# Fitting an antibody to a patch of helix, loop and strand

Nonpolar side chains favor burial, but backbone groups and charges need new partners once water is displaced. This site posed both demands, with methionines and a phenylalanine close to acidic and basic residues. The target was an antibiotic biosynthesis monooxygenase family protein from Rhodobacterales, and the binder was an antibody Fv. All structures and outcomes were computed predictions, not measurements.

Target sequence: MTKAAEIVTFRLKPEATPDAFRAAMDTMQPFVDRHGGVISRTLSCDDTGLWTDHILWESLEAAQSLAAQFMEAPETQAARDLIDGPTVEMRHAMVHMQKG

Starting binder: VH: EVQLQESGPSLVKPSQTLSLTCSVTGDSITSGYWSWIRKFPGNKLEYMGYIYYTGSTYYHPSLKSRISITRDTSKNQHYLQLSSVTTEDTATYYCANRGYEYWGEGTLVTVSA VL: DIVLTQSPATLSVTPGDSVSLSCRASQSVVFFLHWYQQKSHESPRLLIKYAKQLESGIPSRFSGSGSGTDFTLSINSVETEDFGMYFCQQQIQKPPTFGGGTKLEIK

Predicted starting complex, target first:
Amino acid sequence: MTKAAEIVTFRLKPEATPDAFRAAMDTMQPFVDRHGGVISRTLSCDDTGLWTDHILWESLEAAQSLAAQFMEAPETQAARDLIDGPTVEMRHAMVHMQKG
Amino acid sequence: EVQLQESGPSLVKPSQTLSLTCSVTGDSITSGYWSWIRKFPGNKLEYMGYIYYTGSTYYHPSLKSRISITRDTSKNQHYLQLSSVTTEDTATYYCANRGYEYWGEGTLVTVSA
Amino acid sequence: DIVLTQSPATLSVTPGDSVSLSCRASQSVVFFLHWYQQKSHESPRLLIKYAKQLESGIPSRFSGSGSGTDFTLSINSVETEDFGMYFCQQQIQKPPTFGGGTKLEIK
């Protein structure tokens, strides 16, 4: 199986805090765990407030499968409430090299 | 209720700069994204760019050399400038919030000699 | 750029008919697909966001379905106020892009 990268960028609503958002991300973890296929996940934010959720997946199919269920899963609601929805962008790419 | 209204000249000569104002009522432009979209003759829609509430901007790559989106938060207005226009820039220009729920009425701008 | 292809270009119907409008993306947009209505001499109006979510104030005869590359806007029992242009738009990657539109007109 060829590994896939998923790169999601977004901004939070003005009233959201990083602490509240990290808690919301923890709330969705059972959904992510039940779905499976995640090798690693890194959540970062730059000094302009742009967040990046970088997920390494076992396969592109696993990434696409979770993405198709995301909006309907109750566990993602807390995060969806804090994210400025129109700012969300997503890419999938096949992994060519991984080190570390 | 959020309302957006475009204003500016309806006729611009080639090579001039098209300048439009979007006036926003019912919400502050210090929240969310505020966008410009245009509709060409033949019903083609083109996303031009936005200004985010922090002041950061995005411009469509095909327009990047000619476009500027700015704001005046004290007037609750944002502005479109498109330089070096040609007849191909003739379109109805809309401002909108990026959540896509609120659009201005649109203003037709004709570029003609 | 992600290309959105809408079909048919024109759909002629009698009020009361049920219709489906197609939007196909050149690559997956997952669920980041929105639908707008634009009547003559009016601004676009958001109908459906994120493929399936009906916008507040939009009649329930409108619904959206699909994911990935193939999306459908359905209108159950078309009413006279529904005639006009319908556009899909993707948000997944910059630049945001629109489909070419489907004109819904009276037969």
């Amino acid at each position: 199986m060829t590994k896939a990268a998923e790169i999601v960028t977004f901004r939070l609503k003005p009233e959201a805090t990083p602490d509240a958002f990290r808690a919301a991300m923890d709330t969705m973890q059972p959904f992510v765990d039940r779905h499976g296929g995640v090798i690693s996940r890194t959540l970062s934010c730059d000094d302009t407030g742009l967040w990046t959720d970088h997920i390494l997946w076992e396969s592109l199919e696993a990434a696409q499968s979770l993405a198709a269920q995301f909006m309907e899963a109750p566990e993602t609601q807390a995060a969806r409430d804090l994210i400025d929805g129109p700012t969300v962008e997503m890419r999938h790419a096949m992994v060519h090299m991984q080190k570390g | 209720e959020v309302q957006l209204q475009e204003s500016g000249p309806s006729l611009v000569k080639p090579s001039q700069t098209l300048s439009l104002t979007c006036s926003v009522t019912g919400d502050s432009i210090t929240s969310g994204y505020w966008s410009w979209i245009r509709k060409f003759p033949g019903n083609k829609l083109e996303y031009m760019g936005y200004i985010y509430y922090t002041g950061s901007t995005y411009y469509h790559p095909s327009l990047k050399s000619r476009i500027s989106i700015t704001r005046d938060t004290s007037k609750n207005q944002h502005y479109l400038q498109l330089s070096s226009v040609t007849t191909e820039d003739t379109a109805t220009y809309y401002c909108a919030n990026r959540g896509y729920e609120y659009w201005g009425e649109g203003t037709l701008v004709t570029v003609s000699a | 750029d992600i290309v959105l292809t809408q079909s048919p270009a024109t759909l002629s119907v009698t009020p009361g008919d049920s219709v489906s409008l197609s939007c196909r993306a050149s690559q997956s947009v997952v669920f980041f697909l929105h639908w707008y209505q634009q009547k003559s001499h009016e601004s676009p109006r958001l109908l459906i966001k994120y493929a399936k979510q009906l916008e507040s104030g939009i009649p329930s005869r409108f619904s959206g379905s699909g994911s990935g590359t193939d999306f459908t806007l359905s209108i159950n029992s078309v009413e006279t106020e529904d005639f006009g242009m319908y556009f899909c738009q993707q948000q997944i990657q910059k630049p945001p892009t629109f489909g070419g539109g489907t004109k819904l007109e009276i037969k």

H: and L: mark the binder's heavy and light chains, each numbered sequentially, and unprefixed residues belong to the target. Each candidate was built on and compared with the baseline, the best design up to then.

## 1. H:Y33->E and L:Y50->N

Upon these mutations, the complex was predicted to form far less readily. H:Y33 in CDR-H1 had rested on T87, while L:Y50 in CDR-L2 had covered M71 and hydrogen-bonded to the G85 backbone. The candidate had no reliable placement. Smaller polar groups probably could not replace the rings, though either mutation might have been responsible.

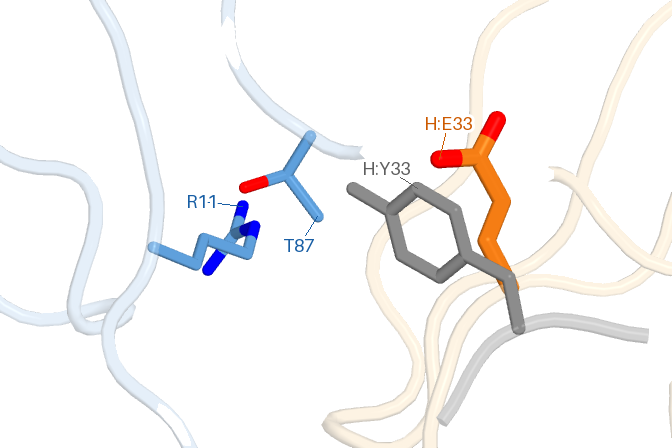
H:Y33->E near R11 and T87, with the old side chain gray, the new one orange and target residues blue. Only one of the repeated predictions is pictured each time, with dashes for its possible hydrogen bonds; the description keeps to bonds found in a majority of the models.

## 2. L:Q53->A and L:Q93->K

This pair was likely, relative to the baseline, very detrimental to binding. L:Q53 had only grazed M71, and L:Q93 had brushed M90 and R91. Such light contacts did not explain why the binding orientation became uncertain, although the new lysine might have repelled R91.

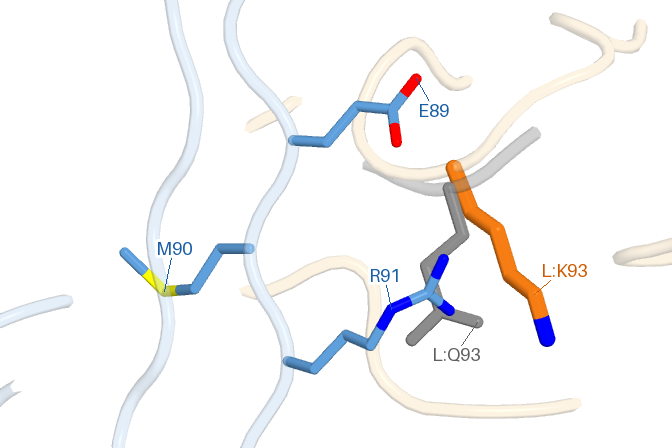
L:Q93->K beside E89, M90 and R91.

## 3. H:Y52->N and H:Y53->F

Were these mutations adopted, the target was expected to be held much more weakly. In CDR-H2, H:Y52 had lain against R11 and T87 and hydrogen-bonded to D84, while H:Y53 had touched P14. No dependable complex emerged, and the effects of the two mutations could not be separated.

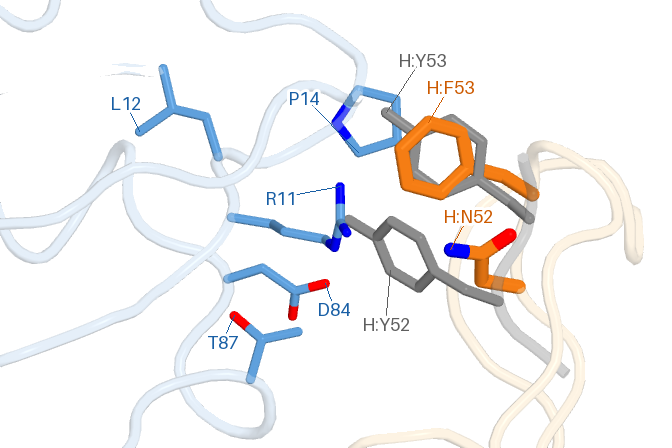
H:Y52->N and H:Y53->F with R11, L12, P14, D84 and T87.

## 4. H:Y52->G and H:Y53->R

Following these mutations, the binder was predicted to bind more tightly, and both entered the baseline. H:G52 made no consistent contact, but H:R53 kept the P14 contact and formed a salt bridge with D84. H:R98 in CDR-H3, already against P86, also reached T87. The tyrosines were thus dispensable in this combination. Glycine may have made room for arginine, but neither was tested alone.

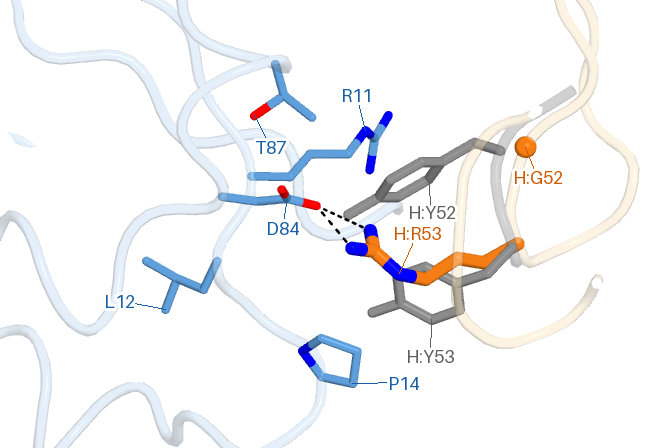
H:Y52->G and H:Y53->R with R11, L12, P14, D84 and T87.

## 5. L:I92->V

With L:I92->V, predicted affinity was severely compromised. Like isoleucine, valine at this CDR-L3 position leaned on M90 and shared a backbone-to-backbone hydrogen bond with it. The unchanged contacts did not account for so large an effect.

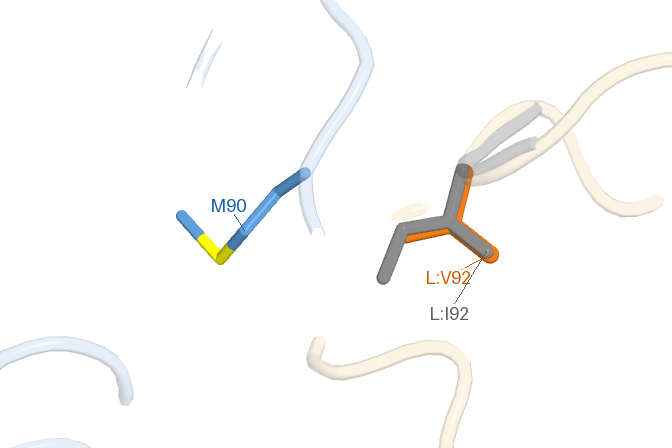
L:I92->V next to M90.

## 6. H:R98->E and L:Y50->K

Introducing these mutations sharply lowered predicted affinity. H:R98 had lain against P86 and T87, and L:Y50 had engaged M71 and the G85 backbone. The candidate found no convincing orientation. Charge reversal in a region bearing D84 and E89 was one plausible cause, and losing the ring over M71 was another.

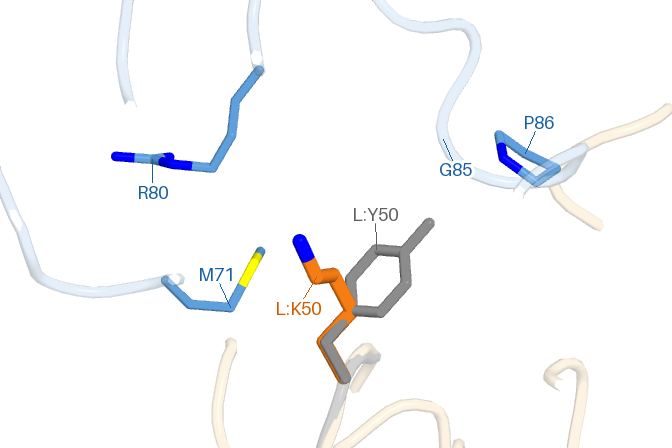
L:Y50->K, overlaid on the earlier design's pose, with M71, R80, G85 and P86.

## 7. L:F32->D

Upon L:F32->D, the modelled complex formed much less readily. This CDR-L1 phenylalanine had nestled against V88 and M90, whereas the aspartate candidate could not be placed reliably. A carboxylate is costly to strip of water, and these nonpolar side chains probably offered nothing in return.

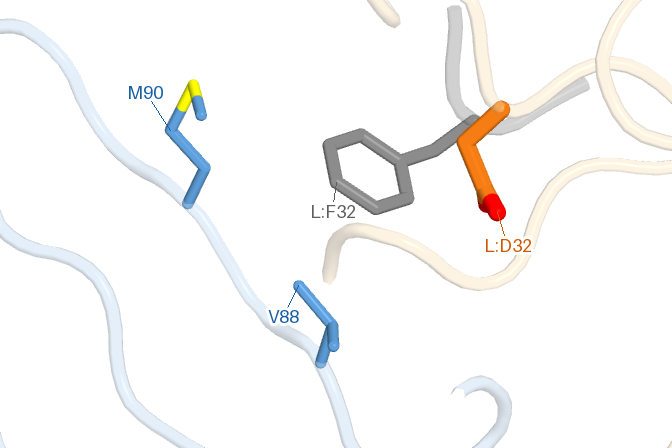
L:F32->D facing V88 and M90.

## 8. L:I92->P

L:I92->P was predicted to benefit binding, and it was carried forward. Proline retained both the side-chain contact and the backbone hydrogen bond with M90, so contacts alone did not explain the gain. Proline has no amide hydrogen, which implied that its carbonyl accepted the bond. Its ring may have held the loop in a suitable shape, as valine and isoleucine could not.

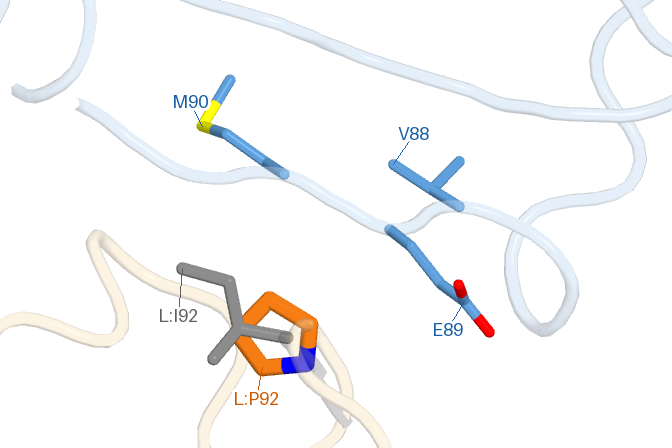
L:I92->P alongside V88, E89 and M90.

## 9. H:G99->P and L:F32->M

With both adopted, the target was expected to be held far more weakly. H:G99 had hardly met P86, and proline settled against it. However, L:M32 reached only V88, giving up M90, and H:R98 lost T87. Poorer coverage of the nonpolar patch, a constrained CDR-H3, or both could have been the cause.

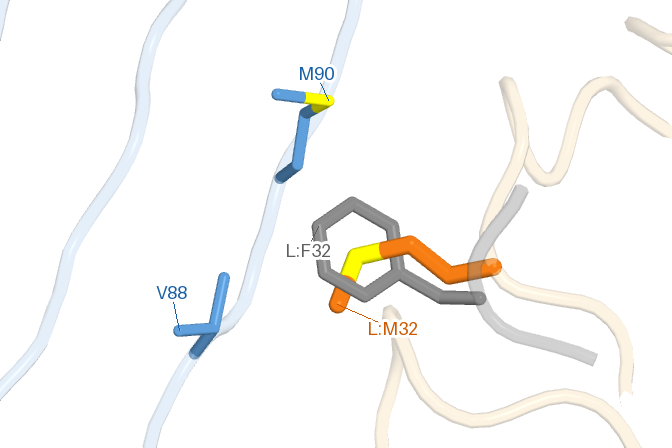
L:F32->M with V88 and M90.

## 10. L:F32->S

Following L:F32->S, the binder was predicted to bind far less tightly, with no trustworthy placement. Serine was presumably too small and polar to span V88 and M90. Together with the aspartate and methionine candidates, this suggested a need for a broad nonpolar face.

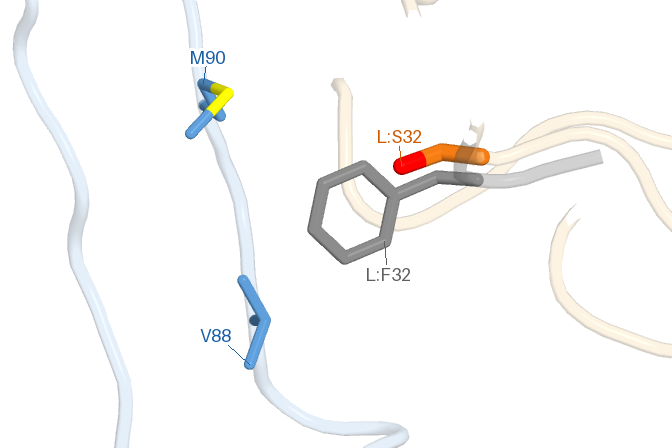
L:F32->S, overlaid on the earlier design's pose, with V88 and M90.

## 11. H:S31->L

With H:S31->L, predicted affinity was essentially unaltered, and the baseline kept serine. Both side chains merely skimmed P14 from CDR-H1. The extra nonpolar surface probably stayed mostly in solvent.

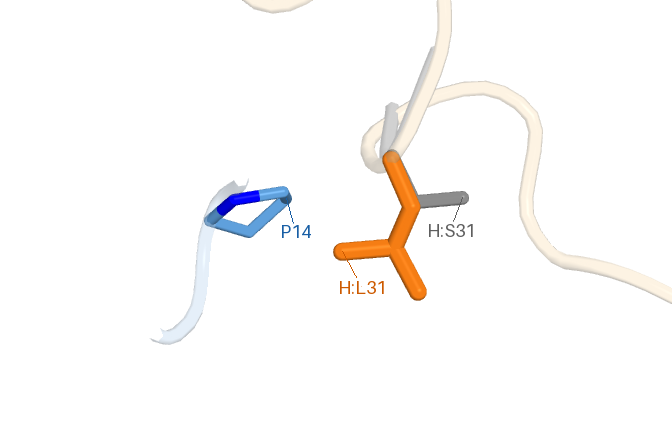
H:S31->L near P14.

## 12. H:S31->R and H:G99->Y

Introducing this pair lowered predicted affinity. H:R31 brushed E15 as well as P14. H:Y99 lay against D84 and P86 and hydrogen-bonded to D84, going well beyond glycine's faint touch on P86. Yet H:R98 lost T87, as it had beside H:P99. Replacing the glycine may have disturbed its neighbor, though neither candidate isolated that effect.

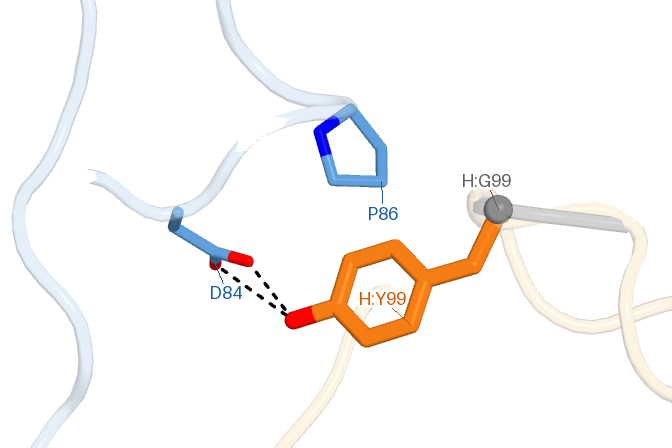
H:G99->Y with D84 and P86.

## 13. H:R98->D and L:P92->L

Upon these mutations, the complex was predicted to form far less readily, and its arrangement became uncertain. In this baseline, H:R98 hydrogen-bonded to the P86 backbone, touched T87 and formed a salt bridge with E89. Aspartate could neither donate that bond nor complement that charge. Leucine also removed the proline against M90, so either mutation could have contributed.

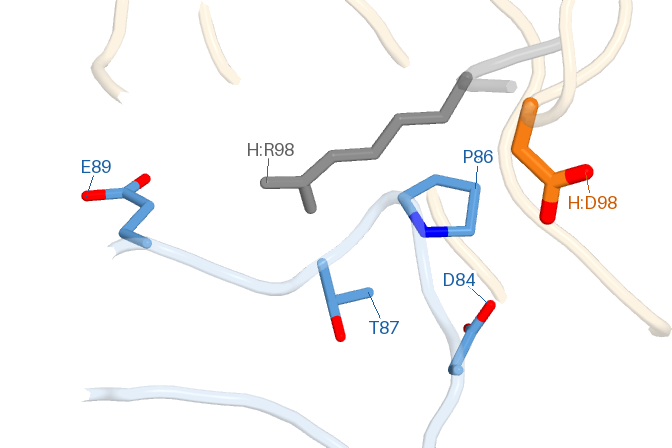
H:R98->D among D84, P86, T87 and E89.

## 14. H:R53->H and L:Q91->L

These mutations were likely very detrimental to binding, and they left no credible model of the complex. H:R53 by now only grazed P14, without its earlier salt bridge. L:Q91 in CDR-L3 had rested on P86 and hydrogen-bonded to the backbone of G85, P86 and V88. Leucine's side chain cannot hydrogen-bond, making it the likelier, though unproven, cause.

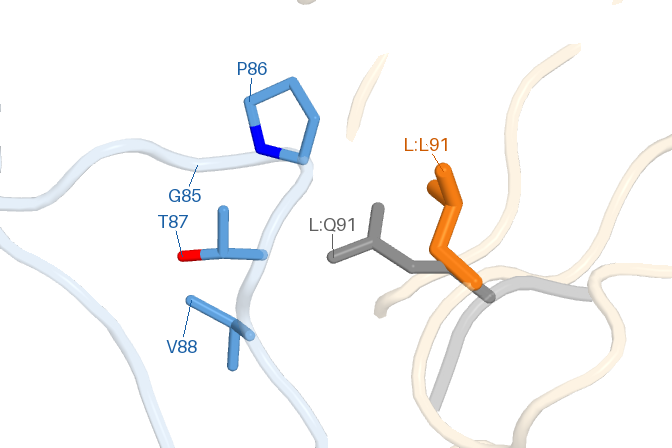
L:Q91->L with G85, P86, T87 and V88.

## 15. L:K94->V

Were L:K94->V adopted, the target was expected to be held more weakly. Valine at this CDR-L3 position still touched E89 but gave up lysine's salt bridge, and H:R98 lost T87. Charge pairing therefore seemed to add something beyond simple contact.

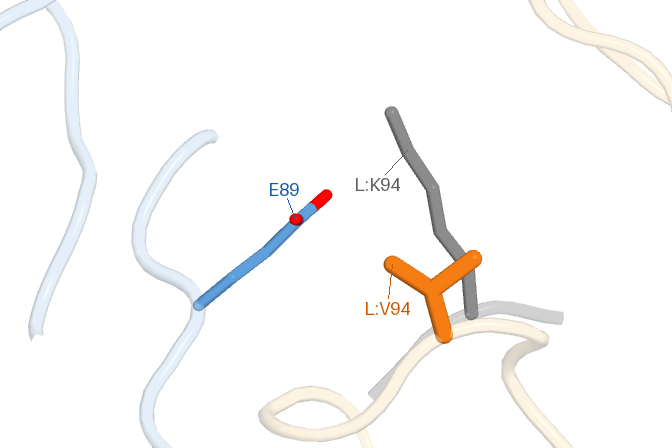
L:K94->V opposite E89.

## 16. L:Q91->Y

Following L:Q91->Y, the binder was predicted to bind much less tightly, and no well-defined orientation remained. Tyrosine's bulky ring and hydroxyl probably could not reproduce the glutamine amide's fit against the backbone of G85, P86 and V88. Made alone, this mutation showed that the position itself was sensitive.

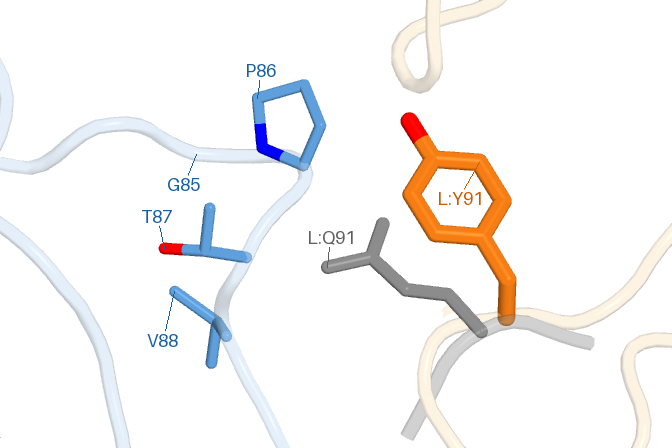
L:Q91->Y with G85, P86, T87 and V88.

## 17. L:P92->E

With L:P92->E, predicted affinity was badly compromised, and the candidate could not be positioned with confidence. Proline had met M90 through both ring and backbone. Glutamate likely loosened the loop while bringing a negative charge near nonpolar M90 and acidic E89.

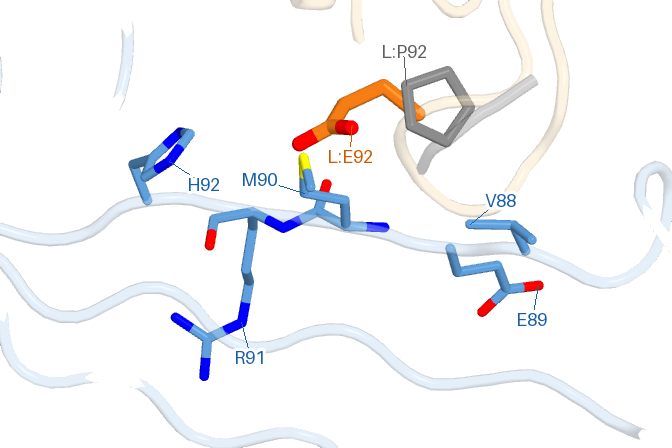
L:P92->E, overlaid on the earlier design's pose, with V88, E89, M90, R91 and H92.

## What the predictions favored

The best design carried H:Y52->G, H:Y53->R and L:I92->P. It had a confidently modelled interface and far better predicted binding than the start.

Final binder: VH: EVQLQESGPSLVKPSQTLSLTCSVTGDSITSGYWSWIRKFPGNKLEYMGYIGRTGSTYYHPSLKSRISITRDTSKNQHYLQLSSVTTEDTATYYCANRGYEYWGEGTLVTVSA VL: DIVLTQSPATLSVTPGDSVSLSCRASQSVVFFLHWYQQKSHESPRLLIKYAKQLESGIPSRFSGSGSGTDFTLSINSVETEDFGMYFCQQQPQKPPTFGGGTKLEIK

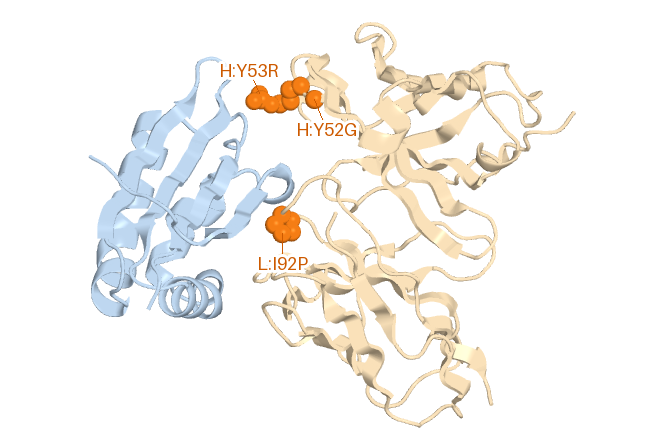
The final complex, with the target pale blue, the binder pale orange and side chains that differ from the start as orange spheres.

The predictions favored CDR-L3 bound along the target's backbone, with glutamine at L:91 for G85, P86 and V88 and proline at L:92 for M90. They also favored the broad ring of L:F32 over V88 and M90, and a positive charge at L:94 facing E89.

Support for H:R98, L:Y50 and H:Y33 came only from paired mutations. In the final model, H:R98 engaged P86, T87 and E89, L:Y50 met M71 and G85, and H:Y33 touched T87 and hydrogen-bonded to R11. L:V30 on M90 and L:F31 on A67, F70 and M71 added nonpolar cover but were never varied. H:G52 and H:R53 were favored as a pair, although their final contacts did not explain why.

The predictions argued against small polar or acidic residues at L:32, tyrosine at L:91, and valine or glutamate at L:92. More tentatively, they disfavored acids at H:98 and replacing glycine at H:99, even where that added contacts.